# Mutational analysis of a minibinder against HypA

A strand methionine, surrounded by three hydrophobic binder side chains, marks the binding site on the archaeal hydrogenase nickel incorporation protein HypA. The 74-residue starting minibinder pairs its own strand with this target strand and places two helices alongside.

Target sequence: MIFLFNKNYKSLLSSLQMHEHSFIEAILSNIENRENVSKITIEVGELVGIDANHLGEHIIEKTGWDVSVSEKKSKVKCECGYNGEAKILQRLHDMVIFECPNCGNAPEILQGKDIKIINVTYK

Starting binder: QKFAIQLGPRYHTEENMRKVDEIMPIMFELVDIYKKNPGLTIEEMVKELERRIKEFPEMSDNFVAAFRIMLRKA

In silico complex, binder last:
């Protein structure tokens, strides 16, 4: 059934509604006093499907800030009873294919599908 | 469903999501055809997907790779 597949990408889409703005501007939209920012730290979930360093480079280019990037491990829950990290089958350009390591079915993502700013340092 | 696919944020524009919404039903239709027809090969199905989504060349490689995994687990 395709709908577990669609559920994941629809959830992320709702958080990025402003399609005419760059993806990067959507990430940065809640940072206050941007003129005084010197550094940010971004946490990139392993199931997001982007190159975290490449994202950091683009943000540096746009803002001139120092950018630190870290990866967040996934946490998934499966109907088979499994709770833990997802088994990543393949990382493609802008896509992650994964499964429950216990039964091979599509698990529910509890964490690791998001990009978060976890620290802002001001001048 | 034997696995999940998470799309990266570059797909999550209105324009790109319209393209994804066109591609995904085609992929699932072809998986269903493959499951119901034991004589079909994965390579025959990949060729048909490539034909059906040729107007989206920037997305083809990723979705073909995902499709191969879908067929192997079908």
């Amino acid at each position: 059934m395709i709908f577990l597949f669609n559920k994941n990408y629809k959830s992320l889409l709702s958080s990025l509604q402003m399609h005419e703005h760059s993806f990067i501007e959507a990430i940065l939209s809640n940072i206050e006093n941007r003129e005084n920012v010197s550094k940010i730290t971004i946490e990139v979930g392993e199931l997001v499907g982007i190159d975290a360093n490449h994202l950091g480079e683009h943000i540096i280019e746009k803002t001139g800030w120092d950018v630190s990037v870290s990866e967040k491990k996934s946490k998934v829950k499966c109907e088979c009873g499994y709770n833990g990290e997802a088994k990543i089958l393949q990382r493609l350009h802008d896509m992650v294919i994964f499964e429950c390591p216990n039964c091979g079915n599509a698990p529910e993502i509890l964490q690791g599908k998001d990009i978060k700013i976890i620290n802002v340092t001001y001048k | 469903q034997k696995f999940a696919i998470q799309l990266g944020p570059r797909y999550h524009t209105e324009e790109n999501m319209r393209k994804v919404d066109e591609i995904m039903p085609i992929m699932f239709e072809l998986v269903d055809i493959y499951k119901k027809n034991p004589g079909l090969t994965i390579e025959e199905m990949v060729k048909e997907l490539e034909r059906r989504i040729k107007e989206f060349p920037e997305m083809s490689d990723n979705f073909v790779a995902a499709f191969r995994i879908m067929l192997r687990k079908a």

All structures and binding outcomes here are computed, not measured. Each step mutates the parent, meaning the best design so far, and mutations carry forward only where stated.

## Step 1: L7E+R10E

With L7E+R10E, binding is expected to fall far below that of the starting design. In the parent, binder Leu7 lies against target Tyr9 and Met95, and binder Arg10 against target Asp94. The variant cannot be placed reliably, so its contacts are unknown. Carboxylates plausibly suit neither a hydrophobic patch nor an acidic neighbor.

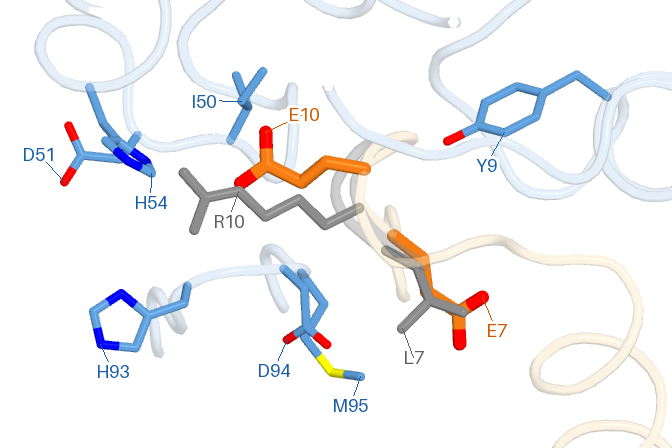
L7E+R10E near target Tyr9, Asp94 and Met95, with old side chains gray, new ones orange and target residues blue. In every panel, a dashed line is a polar contact in that particular model; the text follows the consensus of the predictions, so the two can differ.

## Step 2: P9S+I69F

The predicted interface for P9S+I69F is far worse than the parent's. Binder loop residue Pro9 touches target Phe23, Val48 and Ile50; serine trades the last two for Leu16 and a backbone hydrogen bond to Asp94. In binder helix 3, Phe69 keeps target Ile97 and exchanges Gln90 for Leu89. Losing the proline's nonpolar fit may matter, although the two effects are not separated.

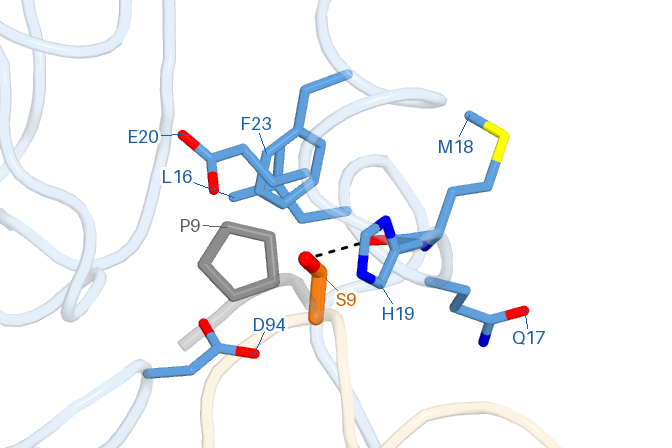
P9S beside target Leu16, Phe23 and Asp94.

## Step 3: Q6D+L7I

With Q6D+L7I, predicted binding weakens sharply. On the binder strand, Asp6 stays paired with target Val96 but gives up Leu47 for a hydrogen bond to the Gly49 backbone. Binder Ile7 retains target Tyr9 and loses Met95, suggesting that side-chain shape matters here as well as hydrophobicity.

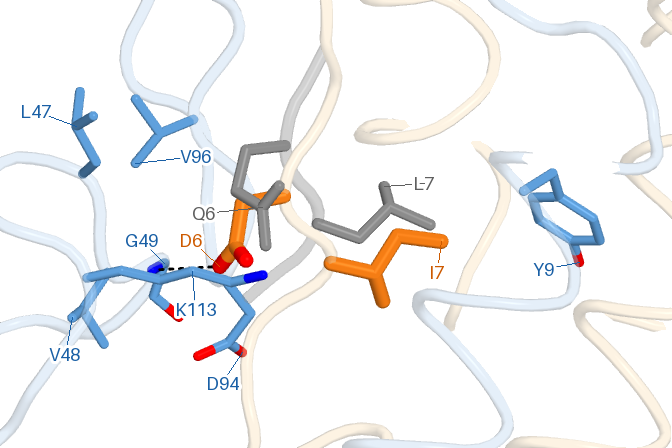
Q6D+L7I with target Tyr9, Leu47, Gly49 and Val96.

## Step 4: K2R+P9A

Once K2R+P9A is introduced, binding is expected to decrease. Near the binder's N-terminus, Lys2 only grazes the target, whereas arginine reaches target Ile2, Phe3 and Leu4 and pairs with the Ala106 backbone. Binder Ala9, like serine before it, gains target Leu16 but loses Val48 and Ile50, which may outweigh the added contacts.

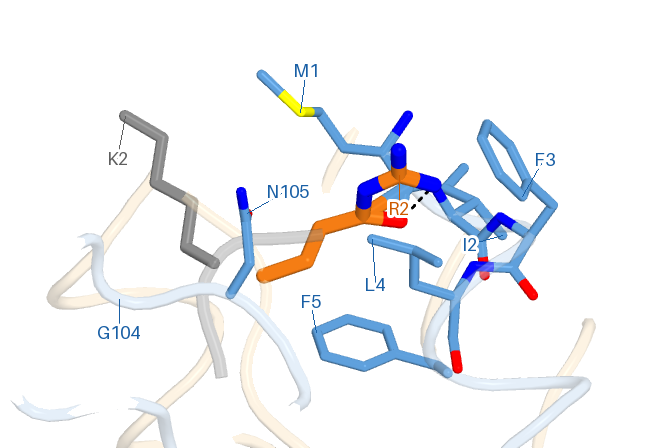
K2R near target Ile2, Phe3 and Leu4.

## Step 5: Q1G+Q6D

The modelled interface for Q1G+Q6D is worse than the parent's. The binder's first residue makes little contact in either form. Binder Asp6 again leaves target Leu47 and bonds to the Gly49 backbone, now also touching Val48, which binder Pro9 loses. A short, charged side chain may cover this nonpolar patch less well than glutamine.

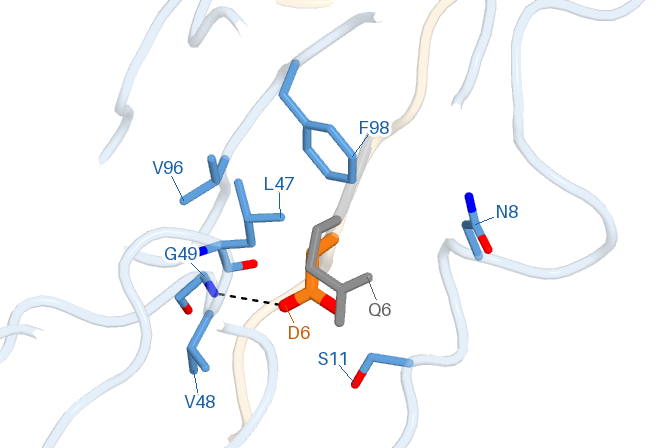
Q6D beside target Leu47, Val48, Gly49 and Val96.

## Step 6: A4L+F28W

With A4L+F28W, computed binding weakens. Leucine reproduces the contacts of binder strand residue Ala4 with target Phe98 and Ala106, adding none. In binder helix 1, Phe28 rests on target Phe5, but tryptophan finds no stable partner. The lost aromatic contact is a possible cause.

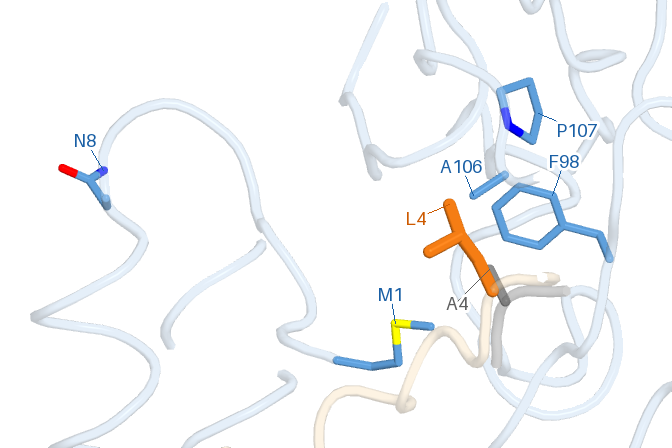
A4L next to target Phe98 and Ala106.

## Step 7: T13V+F63Y

For T13V+F63Y, binding is expected to decrease greatly. Binder loop residue Thr13 only brushes target His19, while binder Phe63, in helix 3, contacts target Met95. The variant yields no dependable complex. A hydroxyl may be poorly tolerated beside the methionine, but an effect of the loop mutation cannot be excluded.

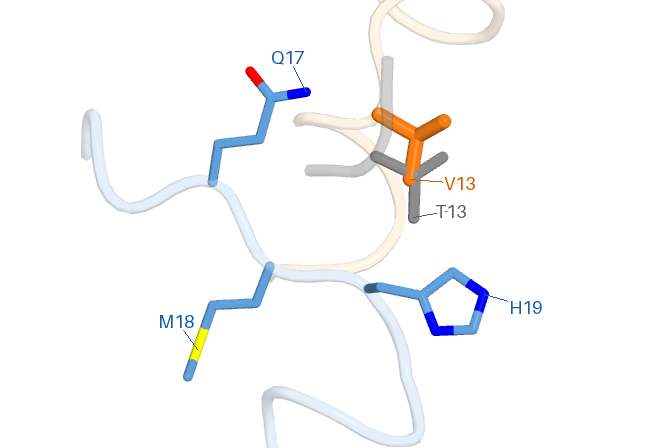
T13V near target Gln17, Met18 and His19.

## Step 8: F3V+G8A

The predicted interface for F3V+G8A is poorer than the parent's. The mutations flank the binder strand. Binder Phe3 covers target Ile97, whereas the smaller valine meets the target's own Phe3 instead. Binder Ala8 keeps glycine's backbone bond to target Asp94 and adds packing against Gly49 and Asp94, while binder Asn62 loses its bond to the target His93 backbone. Either loss could contribute.

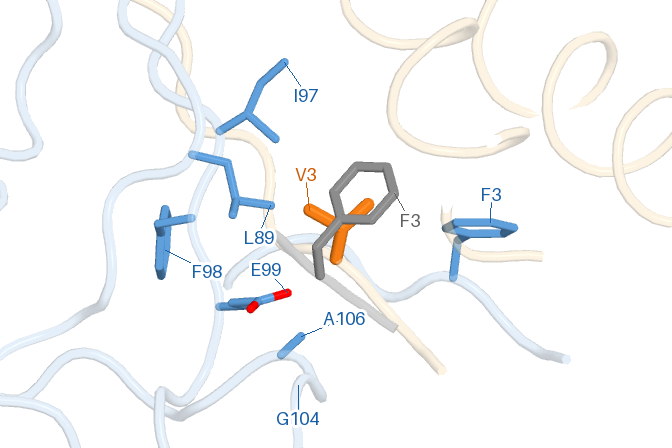
F3V among target Phe3, Leu89 and Ile97.

## Step 9: Q6V+V20W

With Q6V+V20W, predicted binding drops steeply. Binder position 6 moves from target Leu47 to Phe98, and position 20, in helix 1, from target Tyr9 to Met95. The binder settles differently, and its Phe63 loses target Met95. The bulky indole may compete for space around that methionine.

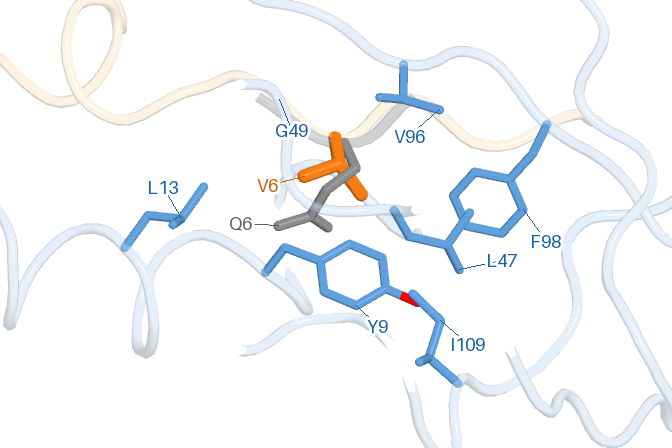
Q6V with target Leu47, Val96 and Phe98.

## Step 10: A66V

Once A66V is introduced, binding is expected to increase. Binder Ala66, in helix 3, scarcely reaches target Leu92, Met95 and Ile97; valine sits against the latter two. Binder Tyr11 and Asn62 also gain target Met95, although binder Val20 loses target Tyr9. Two added methyl groups appear to fill a hydrophobic gap, and this variant becomes the parent.

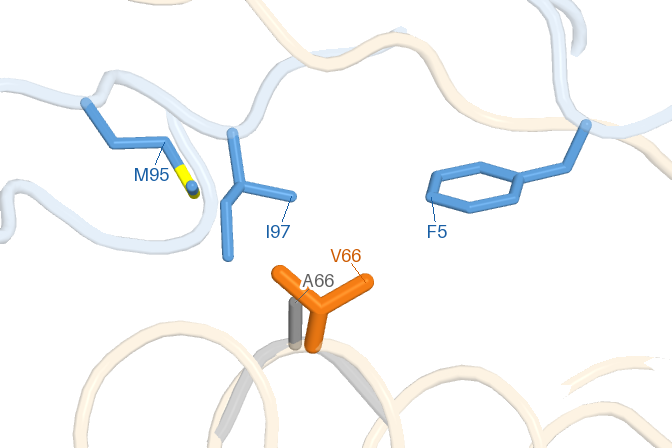
A66V facing target Phe5, Met95 and Ile97.

## Step 11: K35I

The computed interface for K35I is about equal to that of the A66V parent. Neither lysine nor isoleucine at this helix 1 position holds a lasting contact with the target, which probably explains the indifference to charge. The binder keeps Lys35.

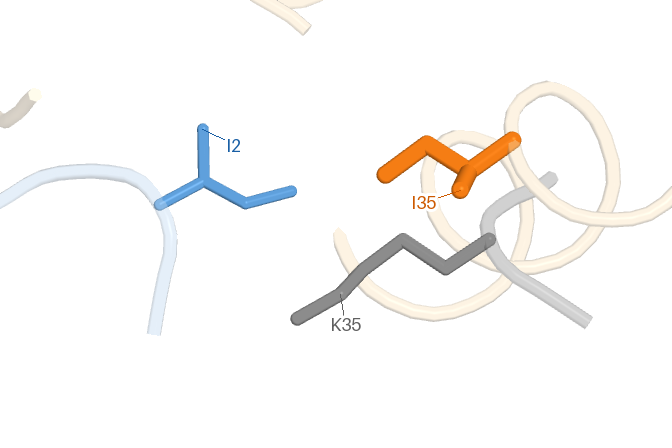
K35I shown with target Ile2.

## Step 12: K2R+A65L

With K2R+A65L, modelled binding weakens. Binder Arg2 preserves lysine's backbone bonds to target Asn105 and Ala106 and adds Ile2 and Phe3. In helix 3, binder Leu65 touches only target Leu92, as alanine does, while nearby binder Asn62 loses target His93 and Met95. The larger side chain may push the helix away from this target loop.

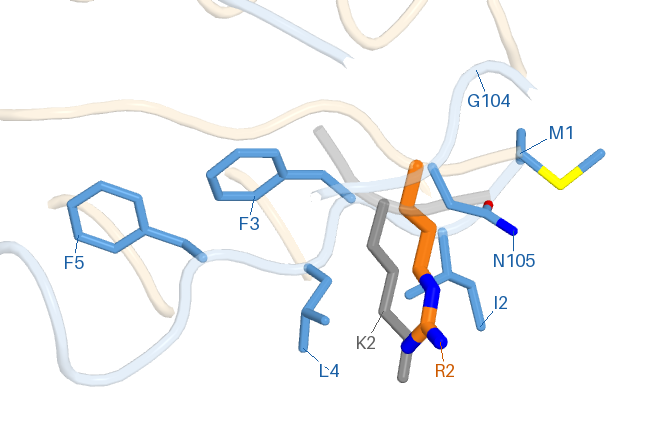
K2R beside target Ile2, Phe3 and Asn105.

## Step 13: Q1P

For Q1P, binding is expected to stay level with the parent. Proline keeps the binder terminus against target Gly104 but lacks glutamine's hydrogen bond to the target Cys103 backbone. That bond seems to contribute little, and the parent is unchanged.

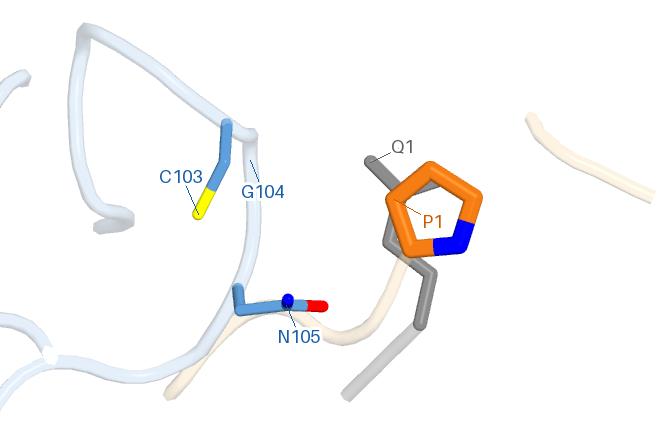
Q1P near target Cys103, Gly104 and Asn105.

## Step 14: N62H

The predicted interface for N62H is far worse than the parent's. In binder helix 3, histidine retains target Leu92 and Met95 but replaces asparagine's bond to the His93 backbone with one to Asp94. Binder Val66 also loses target Met95. The rigid ring may be unable to meet the loop backbone without disturbing neighboring packing.

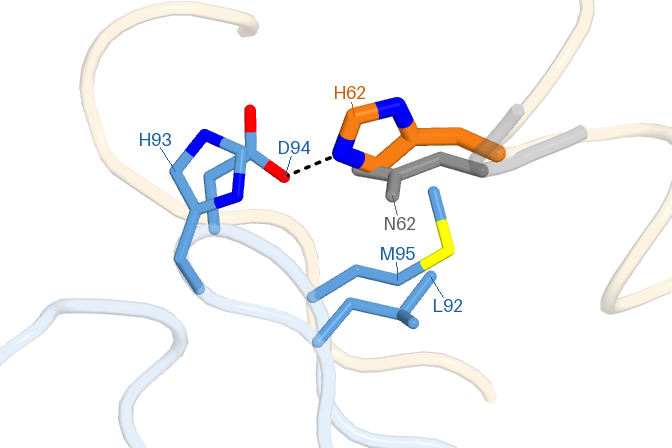
N62H with target Leu92, His93, Asp94 and Met95.

## Step 15: A4M+F28W

With A4M+F28W, predicted binding declines. Binder Met4 keeps alanine's contacts and adds target Asn8, while binder Trp28 leaves target Phe5 for Met1. As in step 6, a larger residue 4 accompanies loss of the aromatic contact, so neither mutation can be blamed alone.

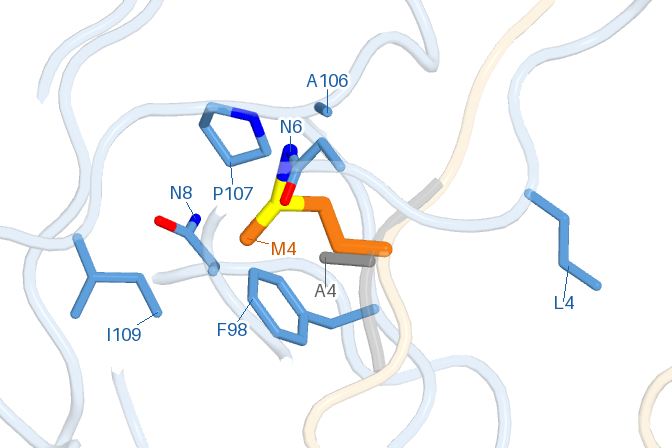
A4M near target Asn8, Phe98 and Ala106.

## Step 16: L7H+F28S

Once L7H+F28S is introduced, binding is expected to decrease sharply. Binder His7 contacts target Tyr9 instead of Met95, and binder Ser28 loses target Phe5 without finding a replacement. The binder shifts, and its Arg10 and Tyr11 lose target Asp94 and Met95, respectively. Making two hydrophobic anchors polar probably loosens the whole arrangement.

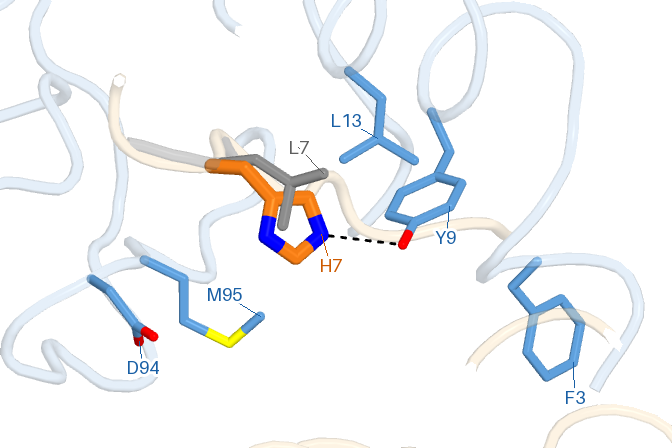
L7H among target Tyr9, Asp94 and Met95.

## Step 17: F63L

The modelled interface for F63L is much poorer than the parent's. Binder Phe63 lies against target Met95, whereas leucine makes no persistent target contact. This single mutation suggests that hydrophobicity is insufficient here: the ring's reach, and perhaps its interaction with methionine sulfur, appears necessary.

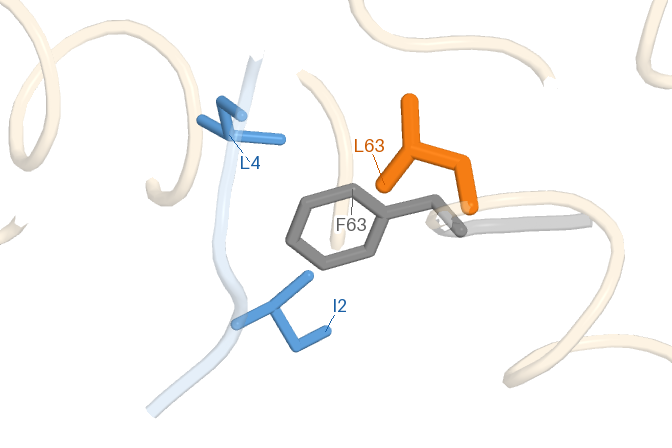
F63L, with the old binder overlaid on the new pose, shown with target Ile2 and Leu4.

## Step 18: I5A

With I5A, computed binding weakens greatly. Alanine on the binder strand still touches target Met95, but binder Asn62 switches from the target His93 backbone to Asp94, and binder Pro9 loses target Val48. The contacts explain the size of the effect only partly; truncating isoleucine may leave a cavity.

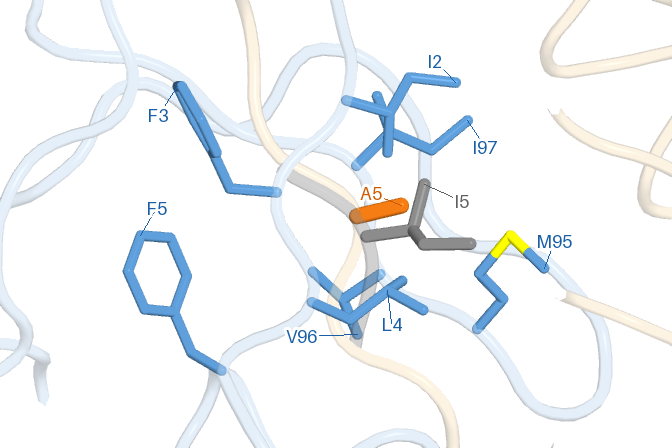
I5A beside target Phe5, Met95 and Ile97.

## Step 19: Q1P+N62E

For Q1P+N62E, binding is expected to increase, and both mutations are kept. Binder Pro1 again rests on target Gly104 without the bond to Cys103. Binder Glu62 keeps target Leu92, trades Met95 for Asp94, and hydrogen bonds to the backbones of both His93 and Asp94.

Because Q1P alone is neutral, glutamate is the likelier source of the gain, though it is not tested alone. Its flexible carboxylate can accept bonds from backbone amides, which may outweigh repulsion from the nearby target Asp94 side chain.

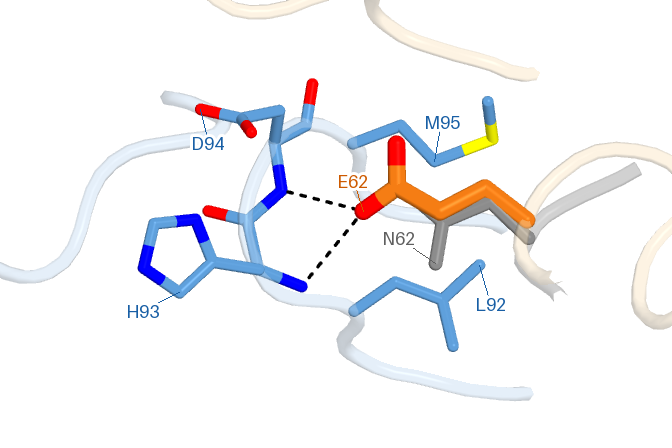
N62E with target Leu92, His93, Asp94 and Met95.

## Final design: Q1P+N62E+A66V

The best design comes from step 19. Its complex is modelled with confidence, and its predicted binding is far better than that of the start.

Final binder: PKFAIQLGPRYHTEENMRKVDEIMPIMFELVDIYKKNPGLTIEEMVKELERRIKEFPEMSDEFVAVFRIMLRKA

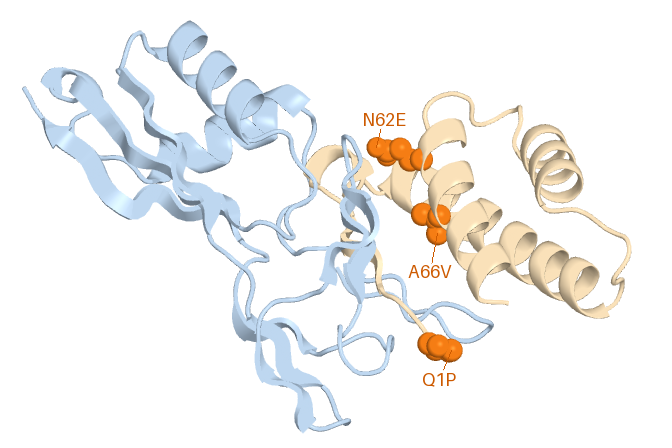
The final complex, with the target pale blue, the binder pale orange and the Q1P+N62E+A66V side chains as orange spheres.

## What HypA wants from a binder

The predictions favor backbone pairing of binder positions 4, 6 and 8 with target Phe98, Val96 and Asp94, together with close hydrophobic packing around target Met95 and Ile97. Single mutations support a bulky aliphatic Ile5, an aromatic Phe63 and a compact, branched Val66 on the binder. At binder position 62, they favor a hydrogen-bond acceptor that reaches the target His93 backbone: asparagine serves, histidine does not, and a paired mutation points to glutamate as better still.

Paired mutations also suggest, less firmly, keeping binder Leu7 on target Met95, binder Gln6 on target Leu47, binder Pro9 on target Phe23 and Ile50, and binder Phe28 on target Phe5. The models disfavor shrinking the hydrophobic anchors or making them polar, and variants with extra bulk at binder positions 4, 20 or 65 also fare worse.